The target is a bacterial UDP-4-amino-4,6-dideoxy-N-acetyl-beta-L-altrosamine N-acetyltransferase.

Target sequence: MREKNIRLRPISLNDTNNIVKWRNTDSVKQNLFTRDDITHEDHIKWFNNYVMKGLCSQFIIEIIEPSMDIGTVFIKNIDKKNDKGEFGIFIGEEEARGKGFGKTATKLILDHAFTELNLNRVYLSVFVDNLSGIKSYANAGFEQEGVLRQDYKYGNKYYDVLLMSILRHKWMEMKG

Starting binder sequence: SERARRYRRQEREIERFAGELREAFKDADFDLDAFLADAKREVGSDDQDYLDRLTQRLQDAAGNLIGGTR

The predicted pose of the binder on its target:
């Protein structure tokens, strides 16, 4: 899948060094509702038991020219009985943030989710104070569903979590 | 009703298996397909809806281990 100087490439074990590096970066960890570091072994075990079993669709976000891997985007917790899945994204390379690559990757994974995965609903969770993330998701067609009050705790602080989703019919109306 | 009580019992069993999966995943030799097969054998049910819910919930539990927590 490609659009404007980026493409989505299926994740492989060759990406393990980058995944571990990115996921252990503080700015990325804050977006994934986890603070624990992972090891190469943790990722490989998870990859073999989850990704390789087809339980999610995970891609590397790649700048085409010059060639550079910058992050990952995925649909996880795919539920084929209810035709839904959970969207996630992180841009691991700081220099690649704020340049529209995340927005383009989001568009590409939604196309994948509603066509190849044949889903009806794609959802996400985001901290209420992540205003730029919320705006980006809204521009991609996600709509707010509600706020889970104080759903996340870190240190002595509680954070509100916003639920957002996009349904297939809205995605169909937006695509041209 | 009896159906509702059976459903709630099944849901409690599923949550128990999800807890066991999170601990078993710490084992270097963890195999999700083997864990699922053992769980289905232990419940010994021919209720396909129950087996489908068990499978989905345990697969989701494995997926939620990204990042090493809950």
């Amino acid at each position: 899948m490609r659009e404007k100087n980026i493409r989505l490439r299926p994740i492989s074990l060759n990406d393990t060094n980058n995944i571990v590096k990115w996921r252990n970066t503080d700015s990325v960890k804050q977006n994934l509702f986890t603070r624990d570091d992972i090891t190469h072994e943790d990722h490989i075990k998870w990859f073999n038991n989850y990704v390789m079993k087809g339980l999610c669709s995970q891609f590397i976000i790649e700048i085409i020219e010059p060639s550079m891997d910058i992050g990952t985007v995925f649909i996880k917790n795919i539920d084929k009985k209810n035709d839904k899945g959970e969207f996630g994204i992180f841009i691991g390379e700081e220099e690649a943030r704020g340049k529209g690559f995340g927005k383009t990757a989001t568009k590409l994974i939604l196309d994948h989710a509603f066509t190849e995965l044949n889903l009806n609903r794609v959802y996400l969770s985001v901290f209420v104070d992540n205003l730029s993330g919320i705006k980006s998701y809204a521009n991609a067609g996600f709509e707010q569903e509600g706020v889970l009050r104080q759903d996340y705790k870190y240190g002595n602080k509680y954070y509100d979590v916003l639920l957002m989703s996009i349904l297939r019919h809205k995605w169909m109306e937006m695509k041209g | 009703s009896e159906r509702a009580r059976r459903y709630r019992r099944q849901e409690r069993e599923i949550e128990r298996f999800a807890g066991e999966l999170r601990e078993a995943f710490k084992d270097a030799d963890f195999d999700l397909d083997a864990f699922l097969a053992d769980a289905k054998r232990e419940v010994g049910s021919d209720d396909q809806d129950y087996l489908d819910r068990l499978t989905q919930r345990l697969q989701d539990a494995a997926g939620n281990l990204i990042g090493g927590t809950r």

All structures and binding changes here are computed predictions, not measurements.

## Mutant 1

Is predicted binding preserved, improved or reduced by G to F at position 67?

Prediction: Greatly or slightly is not the word; it is plainly improved, and this mutant becomes the current lead. G67, in the binder's terminal loop, only grazes target T34. F67 packs against target R23, W46, F74 and F90, so its ring probably fills a largely aromatic pocket that glycine leaves empty.

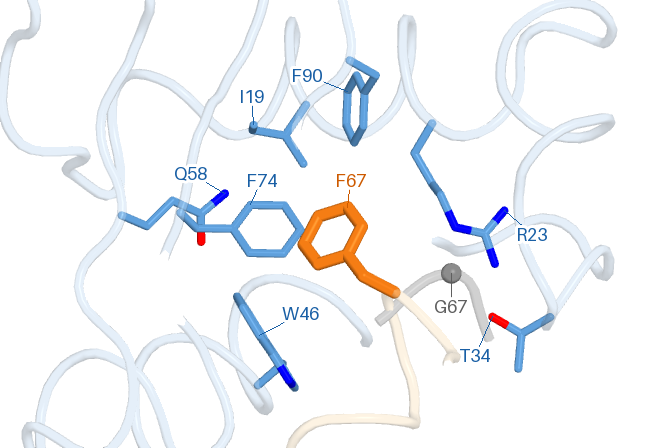
G to F at position 67 near target R23, W46, F74 and F90, with the old binder overlaid on the new pose (old side chain gray, new orange, target residues blue). These views use one predicted model apiece and draw its polar contacts as dashes; only those that persist from model to model count as bonds in the text.

## Mutant 2

Do D to N at position 27 and T to S at position 69 cost any predicted binding?

Prediction: No, binding gains, and both are carried forward. Loop residue 27 keeps its backbone hydrogen bond to target K45. In the terminal loop, the smaller S69 retains a hydrogen bond to target E86 but loses one to K76, while binder R70 gains packing on target S125 and L148. Neither substitution can be credited alone.

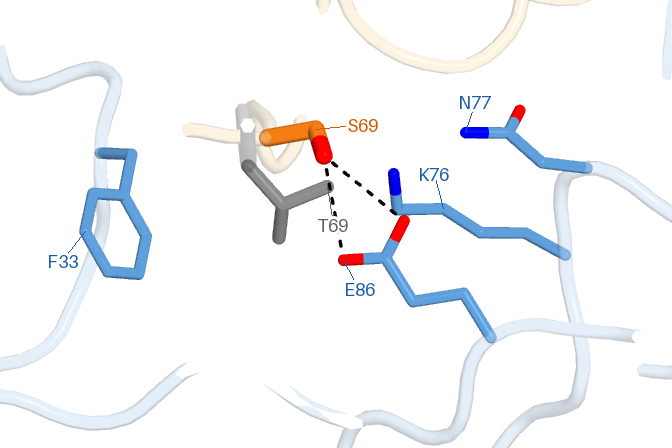
T to S at position 69, near target K76 and E86.

## Mutant 3

With D to N at position 33, D to E at position 49 and R to I at position 70, would predicted binding stay the same?

Prediction: No, it would decrease. Neutral N33, in helix 2, loses the salt bridge to target K53, and E49, in helix 3, makes no lasting contact. Terminal I70 trades arginine's packing on target F33, S125, L148 and L163 for N31, L32 and F90. Lost charge or reach could be responsible.

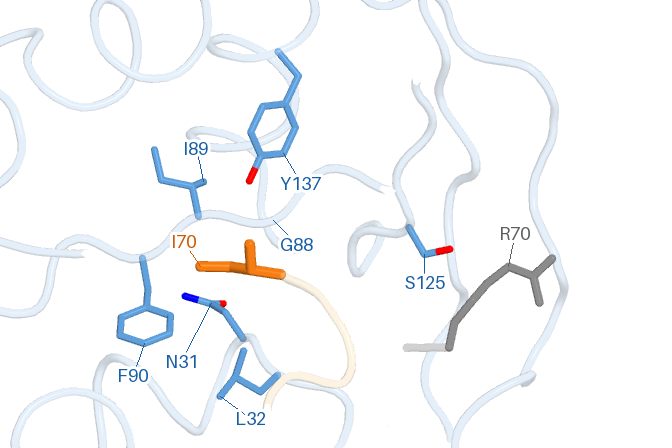
R to I at position 70 near target N31, L32 and F90, with the old binder overlaid on the new pose.

## Mutant 4

Which tag fits Q to M at position 56 with F to L at position 67: better, worse or tie?

Prediction: Much worse. In helix 3, M56 lacks glutamine's amide and loses the hydrogen bond to the backbone of target I78. L67 still touches target W46 and F74 and adds K76, but loses R23 and F90, suggesting that leucine underfills the pocket.

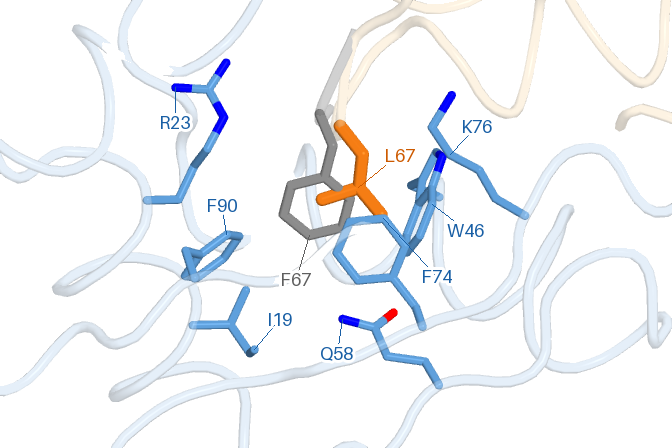
F to L at position 67, near target R23, W46, F74 and F90.

## Mutant 5

Claim: N to E at position 64 with G to L at position 68 is predicted to beat the current lead. Agree or disagree?

Prediction: Disagree; it binds far worse. N64, in helix 3, hydrogen-bonds to target K76 and N77, whereas E64 puts a negative charge near target E86, probably causing repulsion. L68 loses glycine's backbone hydrogen bond to target K76, and neighboring binder residues 67, 69 and 70 each lose a contact.

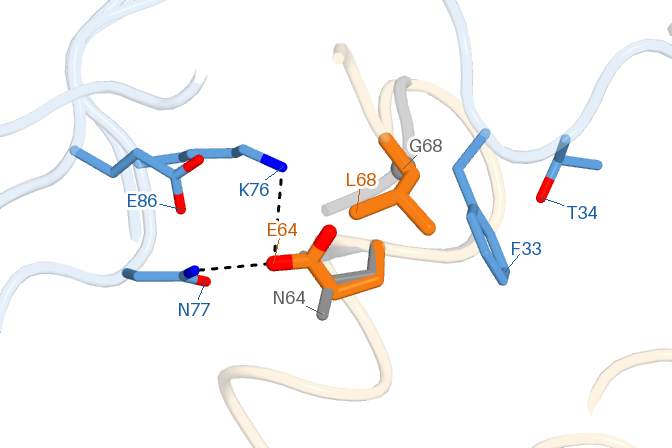
G to L at position 68 and N to E at position 64, near target K76, N77 and E86.

## Mutant 6

Is predicted binding preserved, improved or reduced by F to N at position 25, L to Q at position 65 and F to Y at position 67?

Prediction: Sharply reduced. N25, in helix 1, loses the ring's packing on target D42, K45 and W46. Residue 65, in helix 3, only brushes target T34 either way. Y67 keeps its pocket contacts and adds hydrogen bonds to target H43 and Q58. Losing F25 is a plausible cause, though burying tyrosine's hydroxyl could also cost.

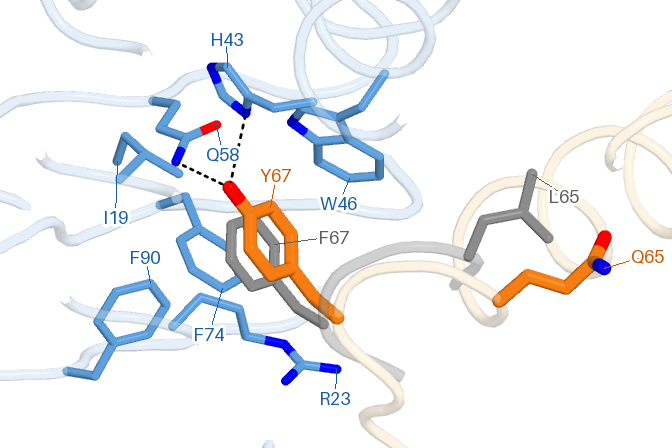
F to Y at position 67 and L to Q at position 65, with target H43, W46 and Q58.

## Mutant 7

Do F to L at position 67 and R to P at position 70 cost any predicted binding?

Prediction: Yes, binding weakens. L67 again loses target R23 and F90. P70 makes a backbone hydrogen bond with target S125 and packs nearby, but no longer reaches target L148 or L163. The new contacts apparently do not make up for the losses.

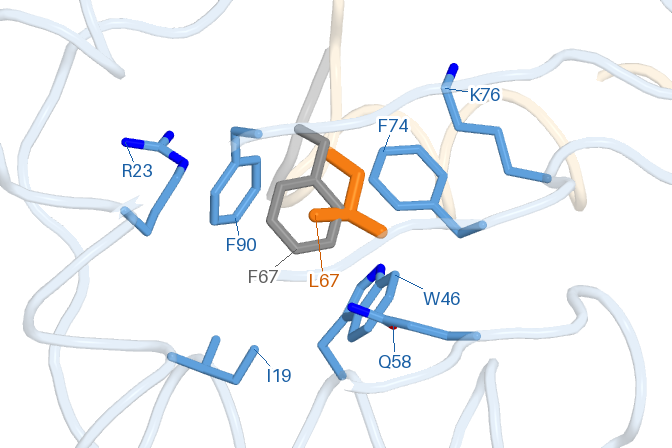
F to L at position 67, near target R23, F74, K76 and F90.

## Mutant 8

With A to Y at position 28, L to E at position 32 and F to N at position 67, would predicted binding stay the same?

Prediction: No, it would fall steeply, and the binder cannot be placed reliably. In the current lead, loop residue A28 skims target E41 and K45, L32 in helix 2 packs on target N49, and F67 fills the pocket. Making the last two polar probably removes useful packing.

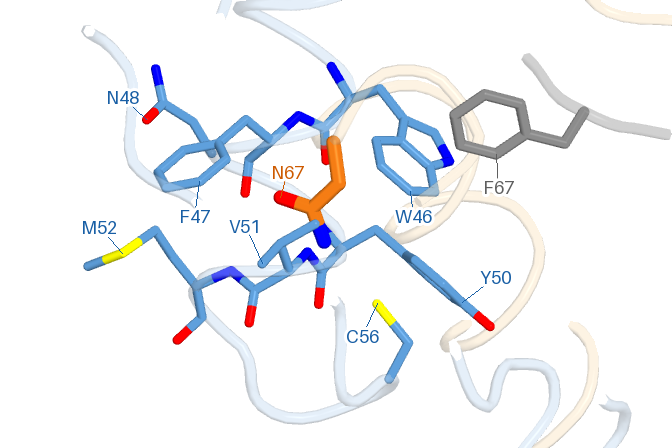
F to N at position 67, with the mutant overlaid on the earlier pose near target W46, F47 and Y50.

## Mutant 9

Is F to K at position 25, with A to M at position 28 and F to N at position 67, predicted to be better, worse or a tie?

Prediction: Far worse, with no dependable pose. Both replaced phenylalanines pack on target W46 in the current lead, so two anchors may go at once. K25 could also repel target K45. The effect of M28 cannot be separated.

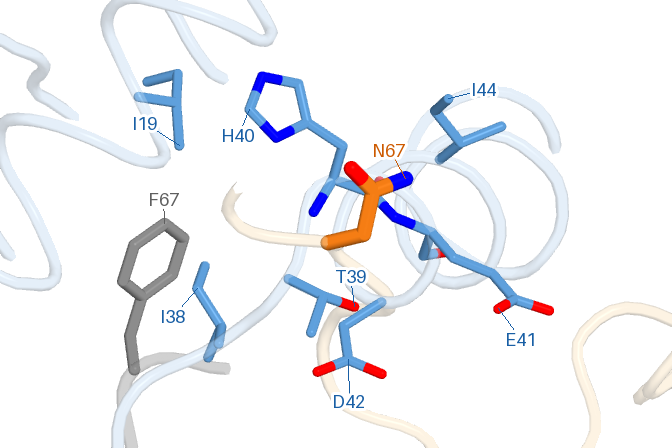
F to N at position 67, with the mutant overlaid on the earlier pose near target I19, I38 and D42.

## Mutant 10

Claim: E to A at position 20 with A to V at position 62 is predicted to beat the current lead. Agree or disagree?

Prediction: Agree, it binds better and becomes the current lead. Residue 20, in helix 1, has no persistent target contact in either form. V62, in helix 3, keeps the backbone hydrogen bond to target W46 and adds packing on target Y50. That extra nonpolar contact may help, though it is not tested alone.

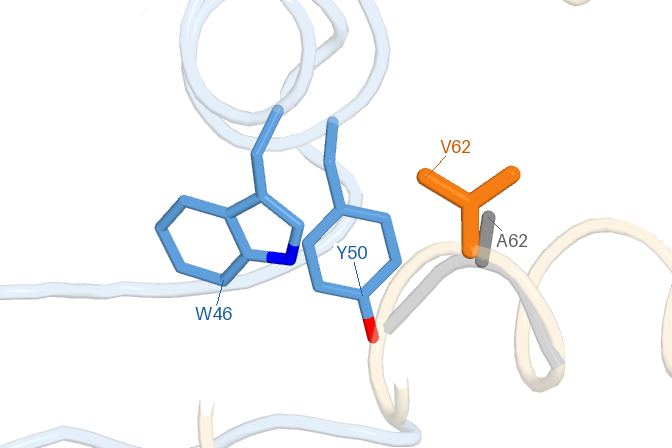
A to V at position 62, beside target W46 and Y50.

## Mutant 11

Is predicted binding preserved, improved or reduced by D to Y at position 33 and D to L at position 60?

Prediction: Greatly reduced. Y33 rests against target K53 but cannot form aspartate's salt bridge. L60, in helix 3, hardly meets target N77, on which D60 packs. Binder Q56 and N64 also lose hydrogen bonds to target I78 and N77, suggesting that this polar patch is disturbed.

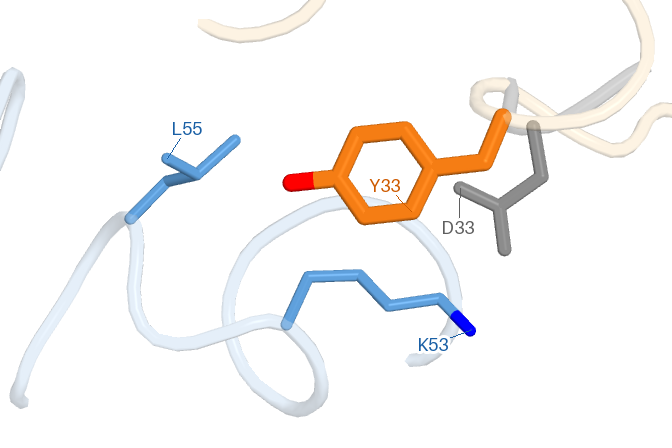
D to Y at position 33, beside target K53 and L55.

## Mutant 12

Do D to S at position 60 and V to I at position 62 cost any predicted binding?

Prediction: Yes, some binding is lost. S60 still packs on target N77. I62 keeps target Y50 but loses the backbone hydrogen bond to W46. Binder F25 also loses target W46, and binder Q56 loses target I78, so the substitutions may nudge the binder out of position.

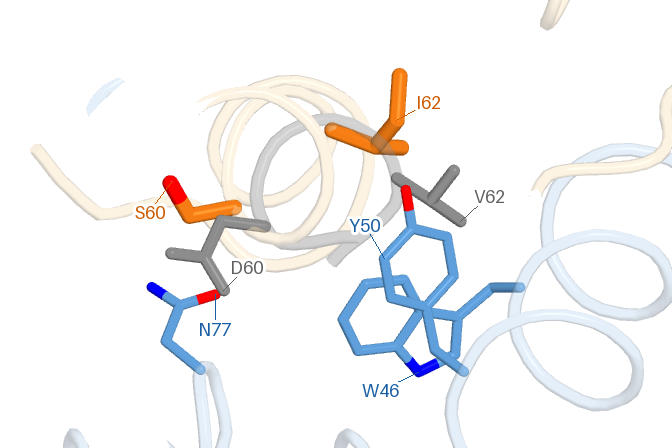
V to I at position 62 and D to S at position 60, near target W46, Y50 and N77.

## Mutant 13

With G to L at position 63 and S to L at position 69, would predicted binding stay the same?

Prediction: No, it would drop sharply, leaving the pose uncertain. G63, in helix 3, lies close to target W46, Y50, K76 and N77, where leucine may not fit. L69 also lacks the hydroxyl that suits hydrogen bonding to target E86.

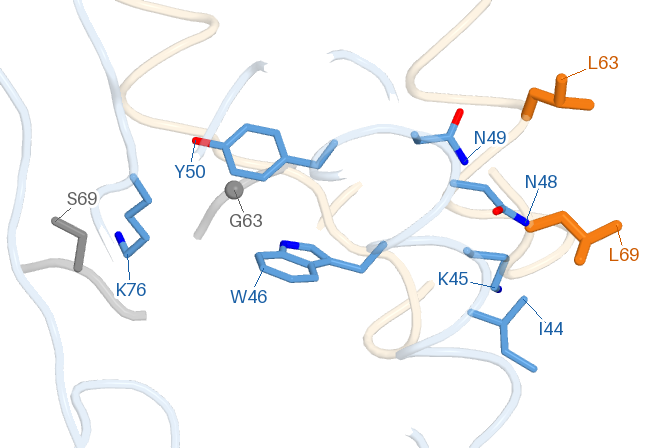
S to L at position 69 and G to L at position 63, with the mutant overlaid on the earlier pose near target W46, Y50 and K76.

## Mutant 14

Which tag fits A to P at position 28, D to A at position 38 and L to I at position 65: better, worse or tie?

Prediction: Better, and all three join the current lead. Residues 28 and 65 still only graze the target, and residue 38, in helix 2, has no stable contact, so their own contacts do not explain the gain. Elsewhere, binder R70 adds packing on target D151 and L163, while binder V62 loses its backbone hydrogen bond to target W46.

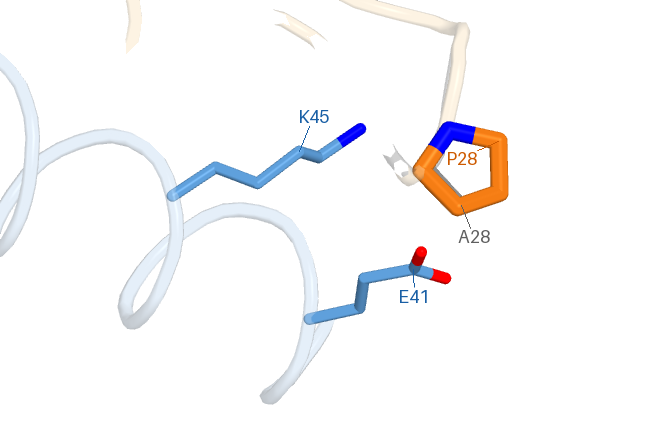
A to P at position 28, near target E41 and K45.

## Mutant 15

Claim: D to E at position 33 with D to T at position 60 is predicted to beat the current lead. Agree or disagree?

Prediction: Disagree; it binds worse. E33 keeps the charge yet loses the salt bridge to target K53, so side-chain length may matter. T60 still packs on target N77, but binder Q56 again loses its hydrogen bond to target I78.

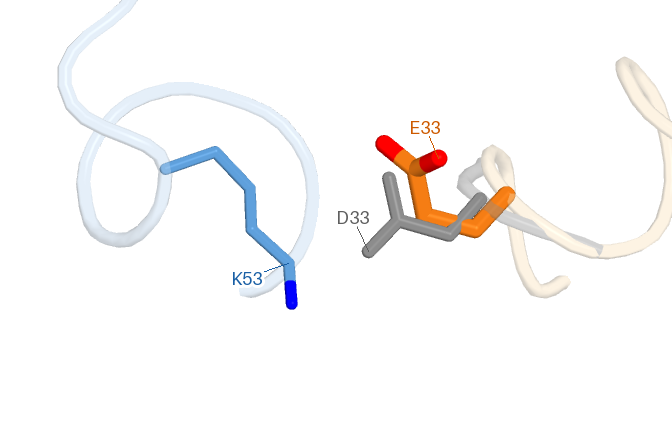
D to E at position 33, beside target K53.

## Mutant 16

Is predicted binding preserved, improved or reduced by K to D at position 26 and R to L at position 70?

Prediction: Reduced. Residue 26, in helix 1, only skirts target K45 with either charge. R70 packs on target F33, S125, L148, V161 and L163 and forms a salt bridge with D151. Short, neutral L70 keeps only target F33, which likely explains the decline.

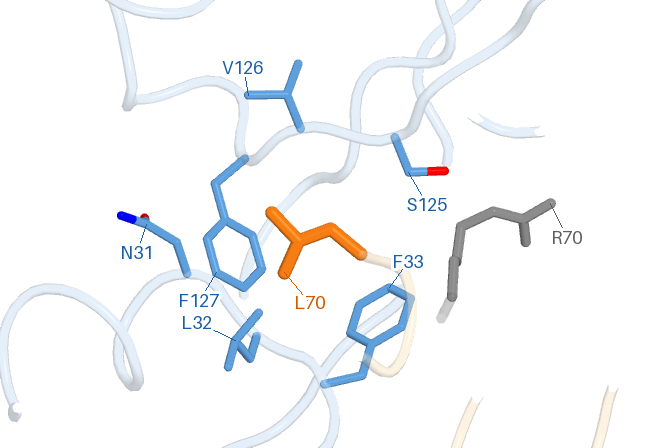
R to L at position 70 near target F33 and S125, with the old binder overlaid on the new pose.

## Mutant 17

Do F to R at position 25, L to Q at position 32 and D to L at position 33 cost any predicted binding?

Prediction: Yes, a great deal, and no trustworthy pose emerges. The original residues pack on target K45, W46 and N49 and pair with K53. Reversing their nonpolar and polar character probably undermines this whole patch.

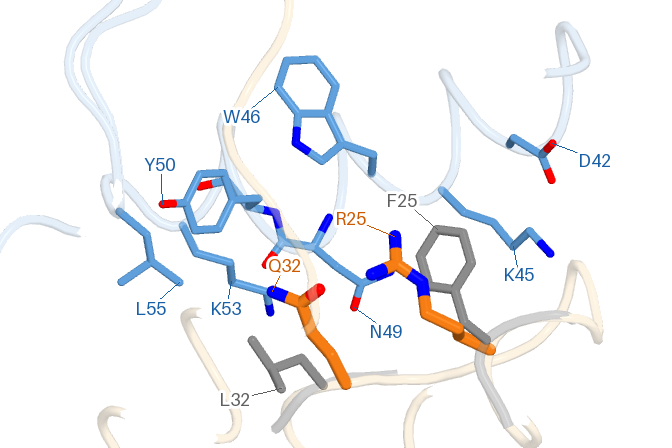
F to R at position 25 and L to Q at position 32, with the mutant overlaid on the earlier pose near target K45, W46 and N49.

## The best design

Mutant 14 is best overall, carrying the substitutions from mutants 1, 2 and 10 as well as its own. It is predicted to bind far better than the starting binder, with a confidently modelled interface.

Final binder sequence: SERARRYRRQEREIERFAGALREAFKNPDFDLDAFLAAAKREVGSDDQDYLDRLTQRLQDAVGNIIFGSR

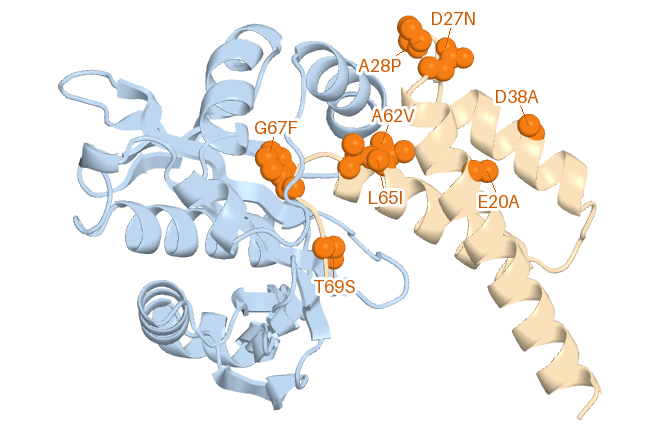
The final complex, with the target pale blue, the binder pale orange and side chains that differ from the start as orange spheres.

## What this target wants

The predictions favor phenylalanine at binder position 67, in the pocket lined by target I19, R23, W46, F74 and F90; this is the only substitution tested alone. They also favor F25 against target K45 and W46, L32 against target N49, and a modest nonpolar residue, V62, against target Y50.

Around this core they favor well-matched polar groups: binder D33 for target K53, Q56 for the target I78 backbone, D60 and N64 near target N77, and S69 for target E86. Long, positive R70 suits the patch around target D151.

They disfavor replacing either phenylalanine anchor, putting leucine in place of G63 or G68, placing an acid near target E86, and shortening R70. These cautions are inferences, since each comes from mutants with several substitutions.